A helical tyrosine on the target, adenylate kinase, marked the binding site, alongside lysines and a hydrophobic patch of β-strand residues. The binder was a 71-residue minibinder. All structures were generated by a model, and their effects on binding were predicted from those structures rather than measured.

Target sequence: MKKEAEEKLKAEELRRARAAADIPIIWILGGPGCGKGTQCAKIVEKYGFTHLSSGDLLRNEVASGSDKGRQLQAVMASGGLVSNDEVLSLLNDAIARAKGSSKGFLIDGYPRQKNQGVEFEARIAPADLALYFECSEDTMVQRIMARAAASSVKRDDDNEKTIRARLLTFKQNTNAILELYEPKTLTILQHLLLSFCLRVRYHSYN

Starting binder: MRRVYFPDVDVEIELPERPTAKELLEKAKEFLRALGIDPDDVDAFIDAVVYLLAYLRGVHLPVDEDFEPPA

A model of the two together, with the target as the first chain:
């Protein structure tokens, strides 16, 4: 009885803390080459938002030479996967550091699966919005292959068949996120025609 | 839903406190129409969405040239 009352009070305190959060959090969803990077850079420059890429946070922590960076490097060097807990810790630390000066946060590269969205909201704060940058599989394949052709560093997934298989997995995981978070998701549809216009539509993922 | 006035751009719209994505989309387009901006311009639309969302969280963003198409 007392333990249940404490758990309810703690849950209510967490709910009030989330409701009192003072800056927006936007999840940036989308595959490579779908225009999300351009839009993130624009929002950062125009509005003073902070762009937090999970990949960049990992790389920057490794490069910092910190104890955490060395641990992360050792995990990745052994072929291991960085835990969701570690990624959330890096995101939370970056949010805390920028909260006093930032007008809002763009969370890029996370969530990549629906359970990660649930964990982000439990550990950090509810997302205010998810922006999903959608483009065709062919567009994403072309952009990935063009990047590989321009790079002096060969990637192990440069063939078209491997790229399409990875994009299928990405799409399946993304669809699961969109289904769970449909009420807060806006889909931005991209065109690859000679005009560089984007189209906006509401998208119910059922 | 409450009536909100944006003095920097002289626009008044009704805005839910916690909009769904659909409501936010519709209000961002209404905001752009009141400004005389094409609501199907994706750059302007994303700008309006970000601006309205920040307002709802008590964050003030600059508006002016950010809602005009590039020259």
């Amino acid at each position: 009885m007392k333990k249940e009352a404490e758990e309810k009070l703690k849950a209510e305190e967490l709910r009030r803390a989330r409701a009192a959060a003072d800056i927006p959090i936007i999840w940036i969803l989308g595959g490579p080459g779908c225009g999300k990077g351009t839009q993130c850079a624009k929002i950062v420059e125009k509005y003073g938002f902070t762009h937090l890429s999970s990949g960049d946070l990992l790389r920057n922590e490794v490069a910092s030479g910190s104890d955490k960076g060395r641990q992360l490097q050792a995990v990745m060097a052994s072929g291991g996967l960085v835990s969701n807990d570690e990624v959330l810790s890096l995101l939370n630390d970056a949010i805390a550091r920028a909260k006093g000066s930032s007008k809002g946060f763009l969370i890029d590269g996370y969530p990549r699966q629906k359970n990660q969205g649930v964990e982000f909201e439990a550990r950090i704060a509810p997302a205010d919005l998810a922006l999903y940058f959608e483009c065709s599989e062919d567009t994403m394949v072309q952009r990935i292959m063009a990047r590989a052709a321009a790079s002096s560093v060969k990637r192990d997934d440069d063939n078209e068949k491997t790229i399409r298989a990875r994009l299928l997995t990405f799409k399946q995981n993304t669809n699961a996120i969109l289904e769970l978070y449909e009420p807060k998701t806006l889909t931005i549809l991209q065109h690859l025609l000679l005009s560089f216009c984007l189209r906006v539509r509401y998208h119910s993922y059922n | 839903m409450r009536r909100v006035y944006f003095p920097d751009v002289d626009v008044e719209i009704e805005l839910p406190e916690r909009p769904t994505a659909k409501e936010l989309l519709e209000k961002a387009k209404e905001f752009l129409r009141a400004l005389g901006i094409d609501p199907d311009d994706v750059d302007a639309f994303i700008d309006a969405v970000v601006y309205l969302l920040a307002y709802l969280r008590g964050v003030h963003l600059p508006v002016d040239e950010d809602f005009e198409p590039p020259a």

The binder's second helix and the loop after it met that tyrosine, Y47. This helix also covered target I26, L129, L186 and I188, while the first helix lay against target P183 to L186.

## Design 1: V42→E

The replacement V42→E, in the second helix, reduced predicted binding relative to the start. Valine had only grazed target I188, whereas glutamate rested on it and hydrogen-bonded to the L189 backbone. However, the binder shifted, and its A21 lost a backbone hydrogen bond to target P183 and contact with T185 and L186, which may have outweighed the gain.

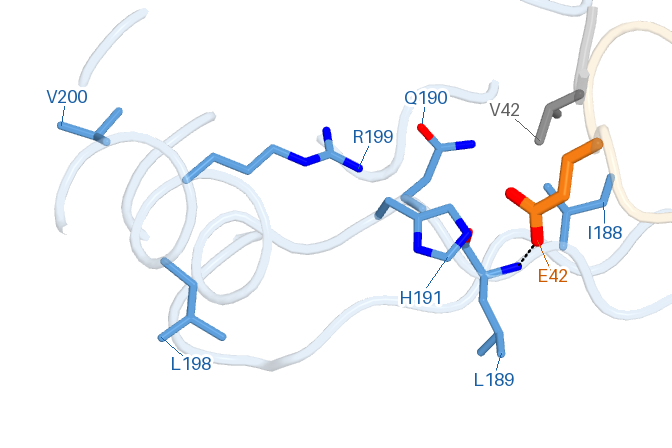
V42→E near target I188 and L189, with the old side chain gray, the new one orange and target residues blue. In every panel, a dashed line is a polar contact in that particular model; the text follows the consensus of the predictions, so the two can differ.

## Design 2: D43→Q

With D43→Q in the second helix, predicted binding was essentially unchanged. Glutamine kept the hydrogen bond to target Q39 and exchanged the K42 salt bridge for a hydrogen bond, suggesting that a neutral polar group sufficed. The start remained the working design.

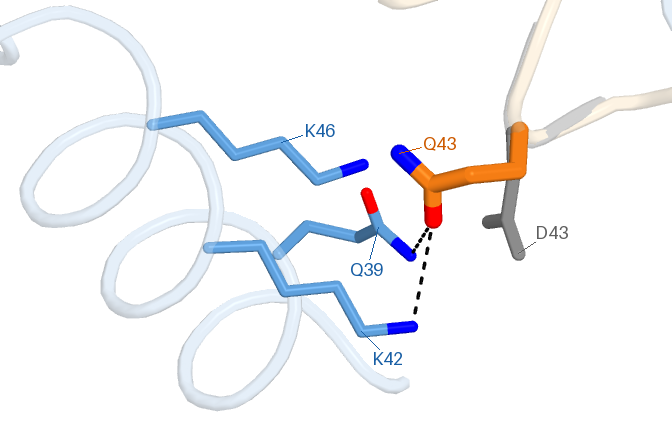
D43→Q with target Q39, K42 and K46.

## Design 3: D64→V

Predicted affinity was higher after the loop replacement D64→V, which entered the working design. Aspartate had made no stable target contact. Valine lay against target K46 and Y47, and binder D47 gained a hydrogen bond to Y47. Removing the charge may have let the loop settle against the helix.

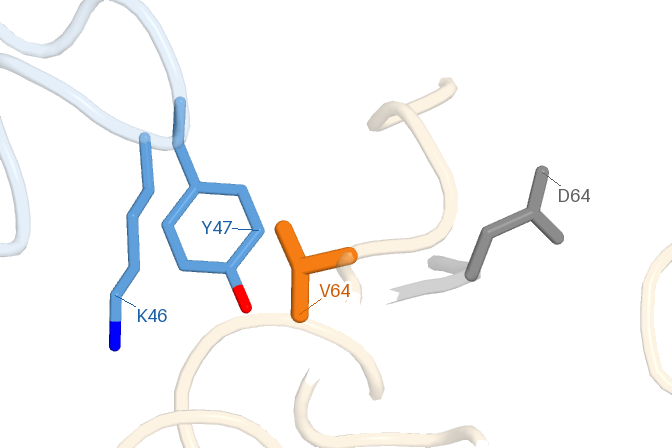
D64→V beside target K46 and Y47.

## Design 4: L61→I

L61→I, in the same loop, lowered predicted affinity and was not kept. Leucine had nestled among target Y47, F49 and K103, but isoleucine met Y205 in a shifted pose, and binder A21 lost its backbone hydrogen bond. The two side chains are isomers, so shape probably mattered here beyond hydrophobicity.

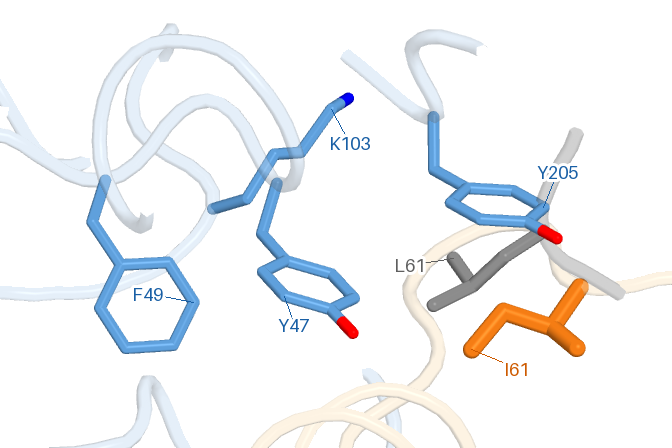
L61→I with target Y47, F49, K103 and Y205.

## Design 5: A21→M

In the first helix, A21→M greatly reduced predicted binding. Alanine had fitted against target K184, T185 and L186, its backbone hydrogen-bonded to that of P183. Methionine touched L129, P183 and K184, but the bond disappeared, the pose moved and binder L24 left target L129. The longer side chain probably prevented the backbones from approaching closely.

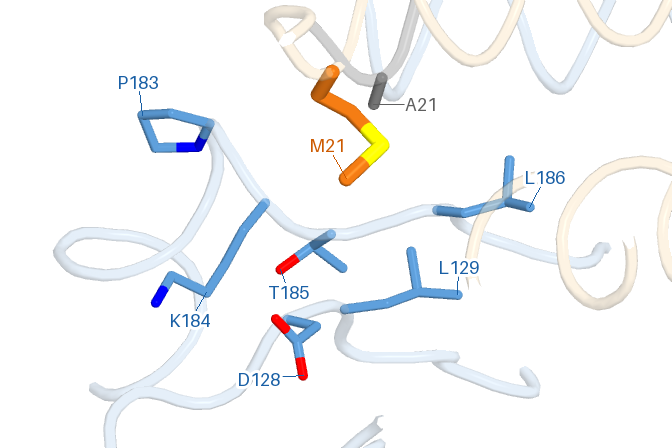
Binder A21→M with target L129 and P183 to L186.

## Design 6: L25→G

L25→G, also in the first helix, improved predicted binding and was carried forward with V64. Leucine had leaned on target L186, which glycine scarcely reached, and the hydrogen bond between binder D47 and target Y47 became a backbone one. Less bulk may have eased the fit, but the contacts did not clearly explain the gain.

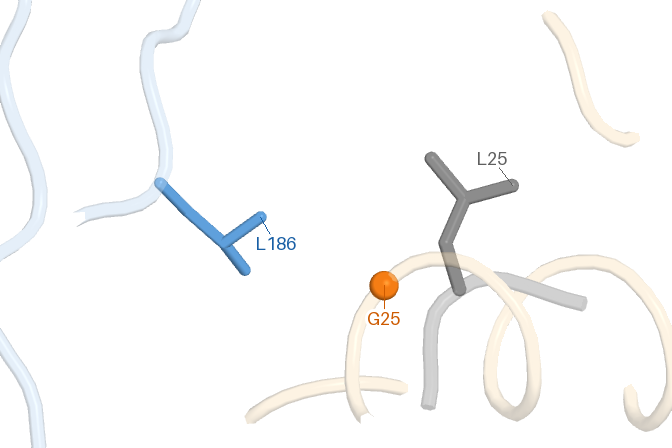
L25→G next to target L186.

## Design 7: L53→N

Predicted binding stayed about the same with L53→N in the second helix, and leucine was retained. It had spanned target I26, D128 and L129, whereas asparagine reached only L129. A new contact between binder Y51 and target Y47 may have offset the loss.

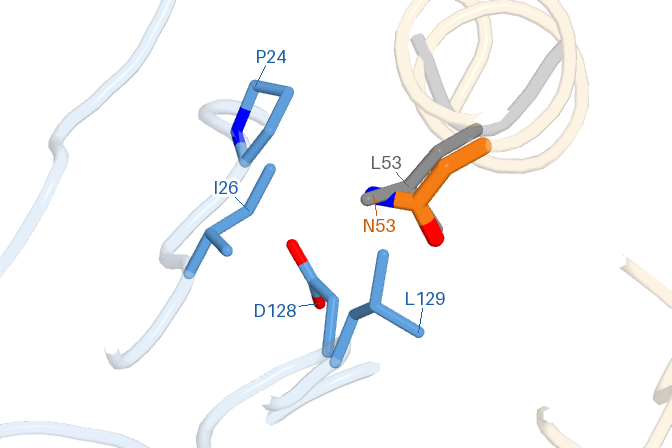
L53→N with target I26, D128 and L129.

## Design 8: V42→M

V42→M left predicted binding essentially unchanged and was not adopted. In the working design, valine now touched target L193, while methionine touched I188, apparently an even exchange of hydrophobic contacts.

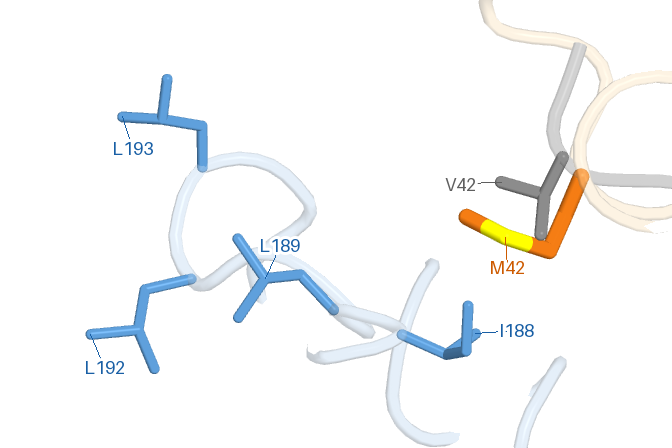
V42→M near target I188 and L193.

## Design 9: V42→A

Shortening the same side chain with V42→A also made little difference to predicted affinity, so valine stayed. Alanine met target L192 as well as L193 in a shifted pose, while binder I46 lost contact with target I43. Size seemed unimportant at this position.

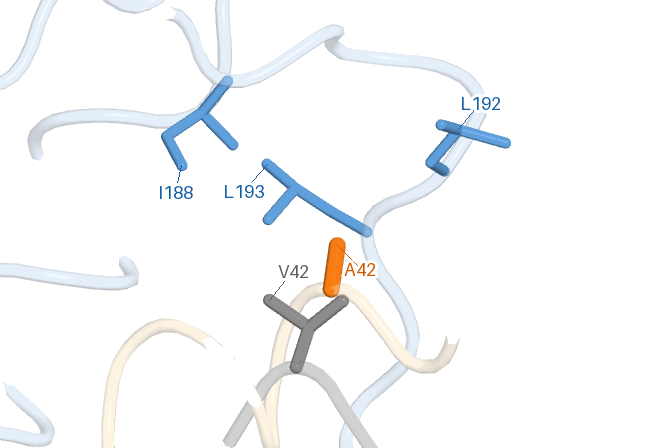
V42→A with target I188, L192 and L193.

## Design 10: V59→Y

The loop replacement V59→Y gave lower predicted affinity than the working design. Tyrosine preserved valine's contacts with target P24 and K103 and added a hydrogen bond to the D22 backbone. Yet the binder moved, drawing its L61 away from target F49 and K103 and loosening its R57 from target D128. The ring probably cost its neighbours more than it contributed.

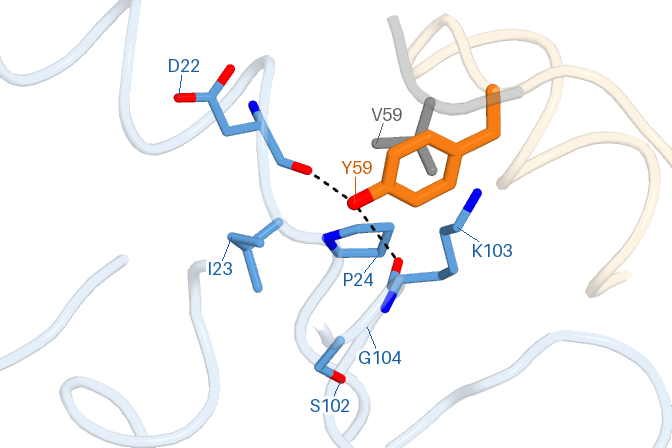
V59→Y among target D22, P24 and K103.

## Design 11: D47→S

Predicted binding improved with D47→S in the second helix, which joined G25 and V64 in the working design. Serine replaced aspartate's salt bridge to target K46 with a hydrogen bond and kept the backbone bond to Y47. Binder D43 and Y51 gained close contact with target K42 and Y47, respectively, suggesting that the smaller residue let the helix sit more snugly.

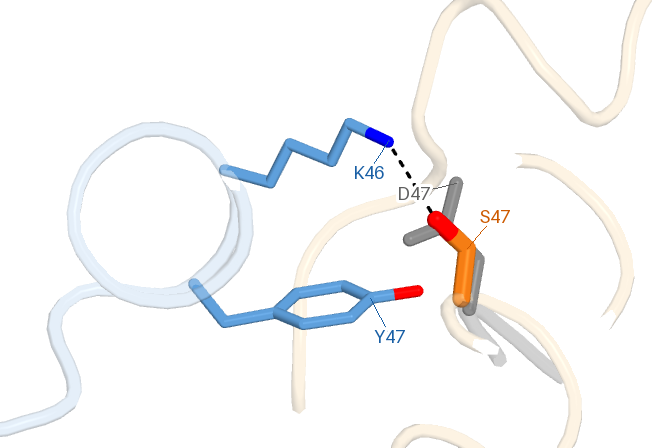
D47→S facing target K46 and Y47.

## Design 12: V42→I

After V42→I, predicted affinity was about level with that of the working design, which was retained. Valine had touched target L192, whereas isoleucine reached I188, L193 and F196. The broader hydrophobic contact brought no evident benefit.

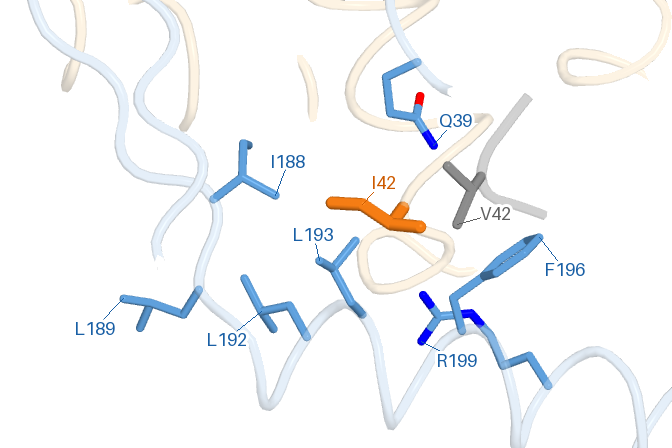
V42→I with target I188, L192, L193 and F196.

## Design 13: F45→Y

F45→Y, in the second helix, left predicted binding much as it was and was not carried forward. Both rings lay across target L186 and I188, so the added hydroxyl appeared to be tolerated without finding a partner.

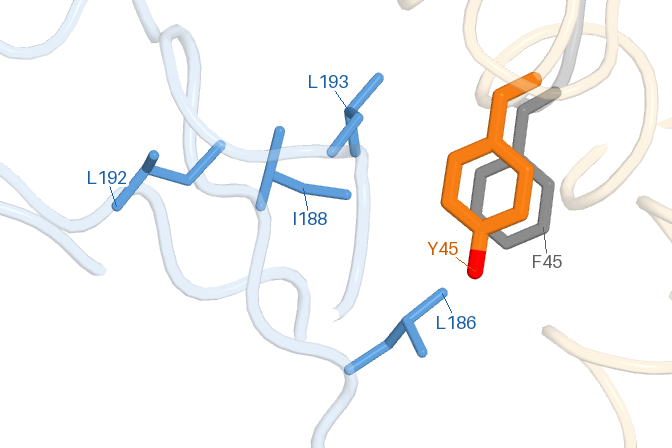
F45→Y beside target L186 and I188.

## Design 14: L61→K

Predicted binding was reduced by L61→K. Lysine gave up leucine's contacts with target Y47, F49 and K103 and found no lasting substitute. Binder H60 also lost its backbone hydrogen bond to target K103, and binder P62 parted from Y47. A positive charge probably suited this aromatic, lysine-bordered patch poorly.

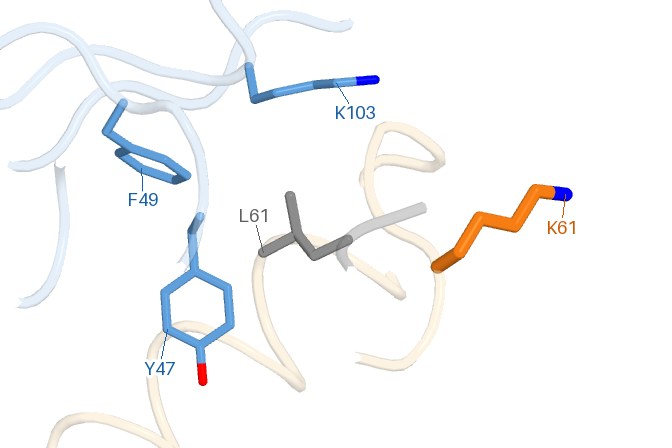
L61→K with target Y47, F49 and K103.

## Design 15: V64→N

With V64→N, predicted binding was nearly unchanged, and valine was kept. Asparagine still lay against target K46 and hydrogen-bonded to Y47, where valine had made nonpolar contact. The earlier gain may therefore have depended more on removing aspartate than on adding hydrophobicity.

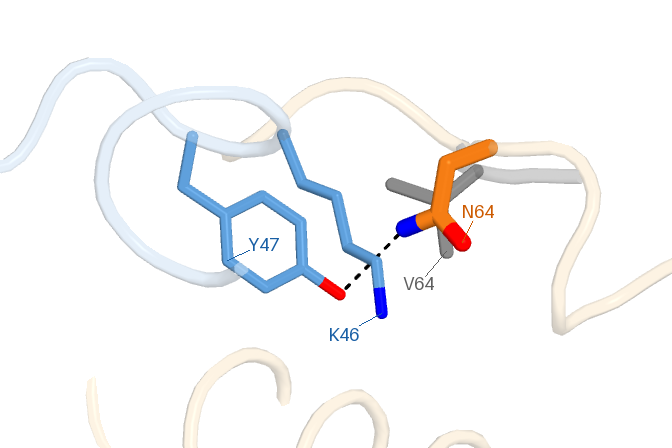
V64→N near target K46 and Y47, with the old binder superimposed on the new pose.

## The resulting interface

The best design overall was design 11, combining L25→G, D47→S and D64→V. Its predicted affinity was far higher than that of the start, and its interface was modelled with confidence.

Final binder: MRRVYFPDVDVEIELPERPTAKELGEKAKEFLRALGIDPDDVDAFISAVVYLLAYLRGVHLPVVEDFEPPA

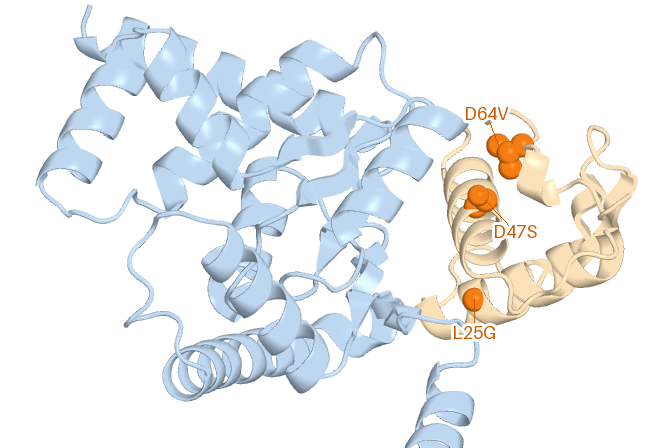
The final complex, with the target pale blue, the binder pale orange and side chains that differ from the start as orange spheres.

The predictions favored a binder with a hydrophobic helical face, here F45, I46, V49 and V50, covering target I43, F49, F133, L186 and I188. Either phenylalanine or tyrosine served at position 45, while the other three were not varied. Along the target helix bearing Q39, K42, K46 and Y47, they favored a hydrogen-bonding residue at binder position 43, serine over aspartate at 47 and a neutral residue at 64. Binder position 42 accepted nonpolar side chains of several sizes, and 53 tolerated asparagine.

On either side of that face, fit appeared to matter most. The predictions favored small residues, A21 and G25, where the first helix approached target P183 to L186, and leucine at loop position 61 against target Y47, F49 and K103. They disfavored methionine at binder position 21 above all, along with glutamate at 42, tyrosine at 59, and isoleucine or lysine at 61. Even when such a replacement added a hydrogen bond, it came with lost contacts elsewhere and lower predicted affinity.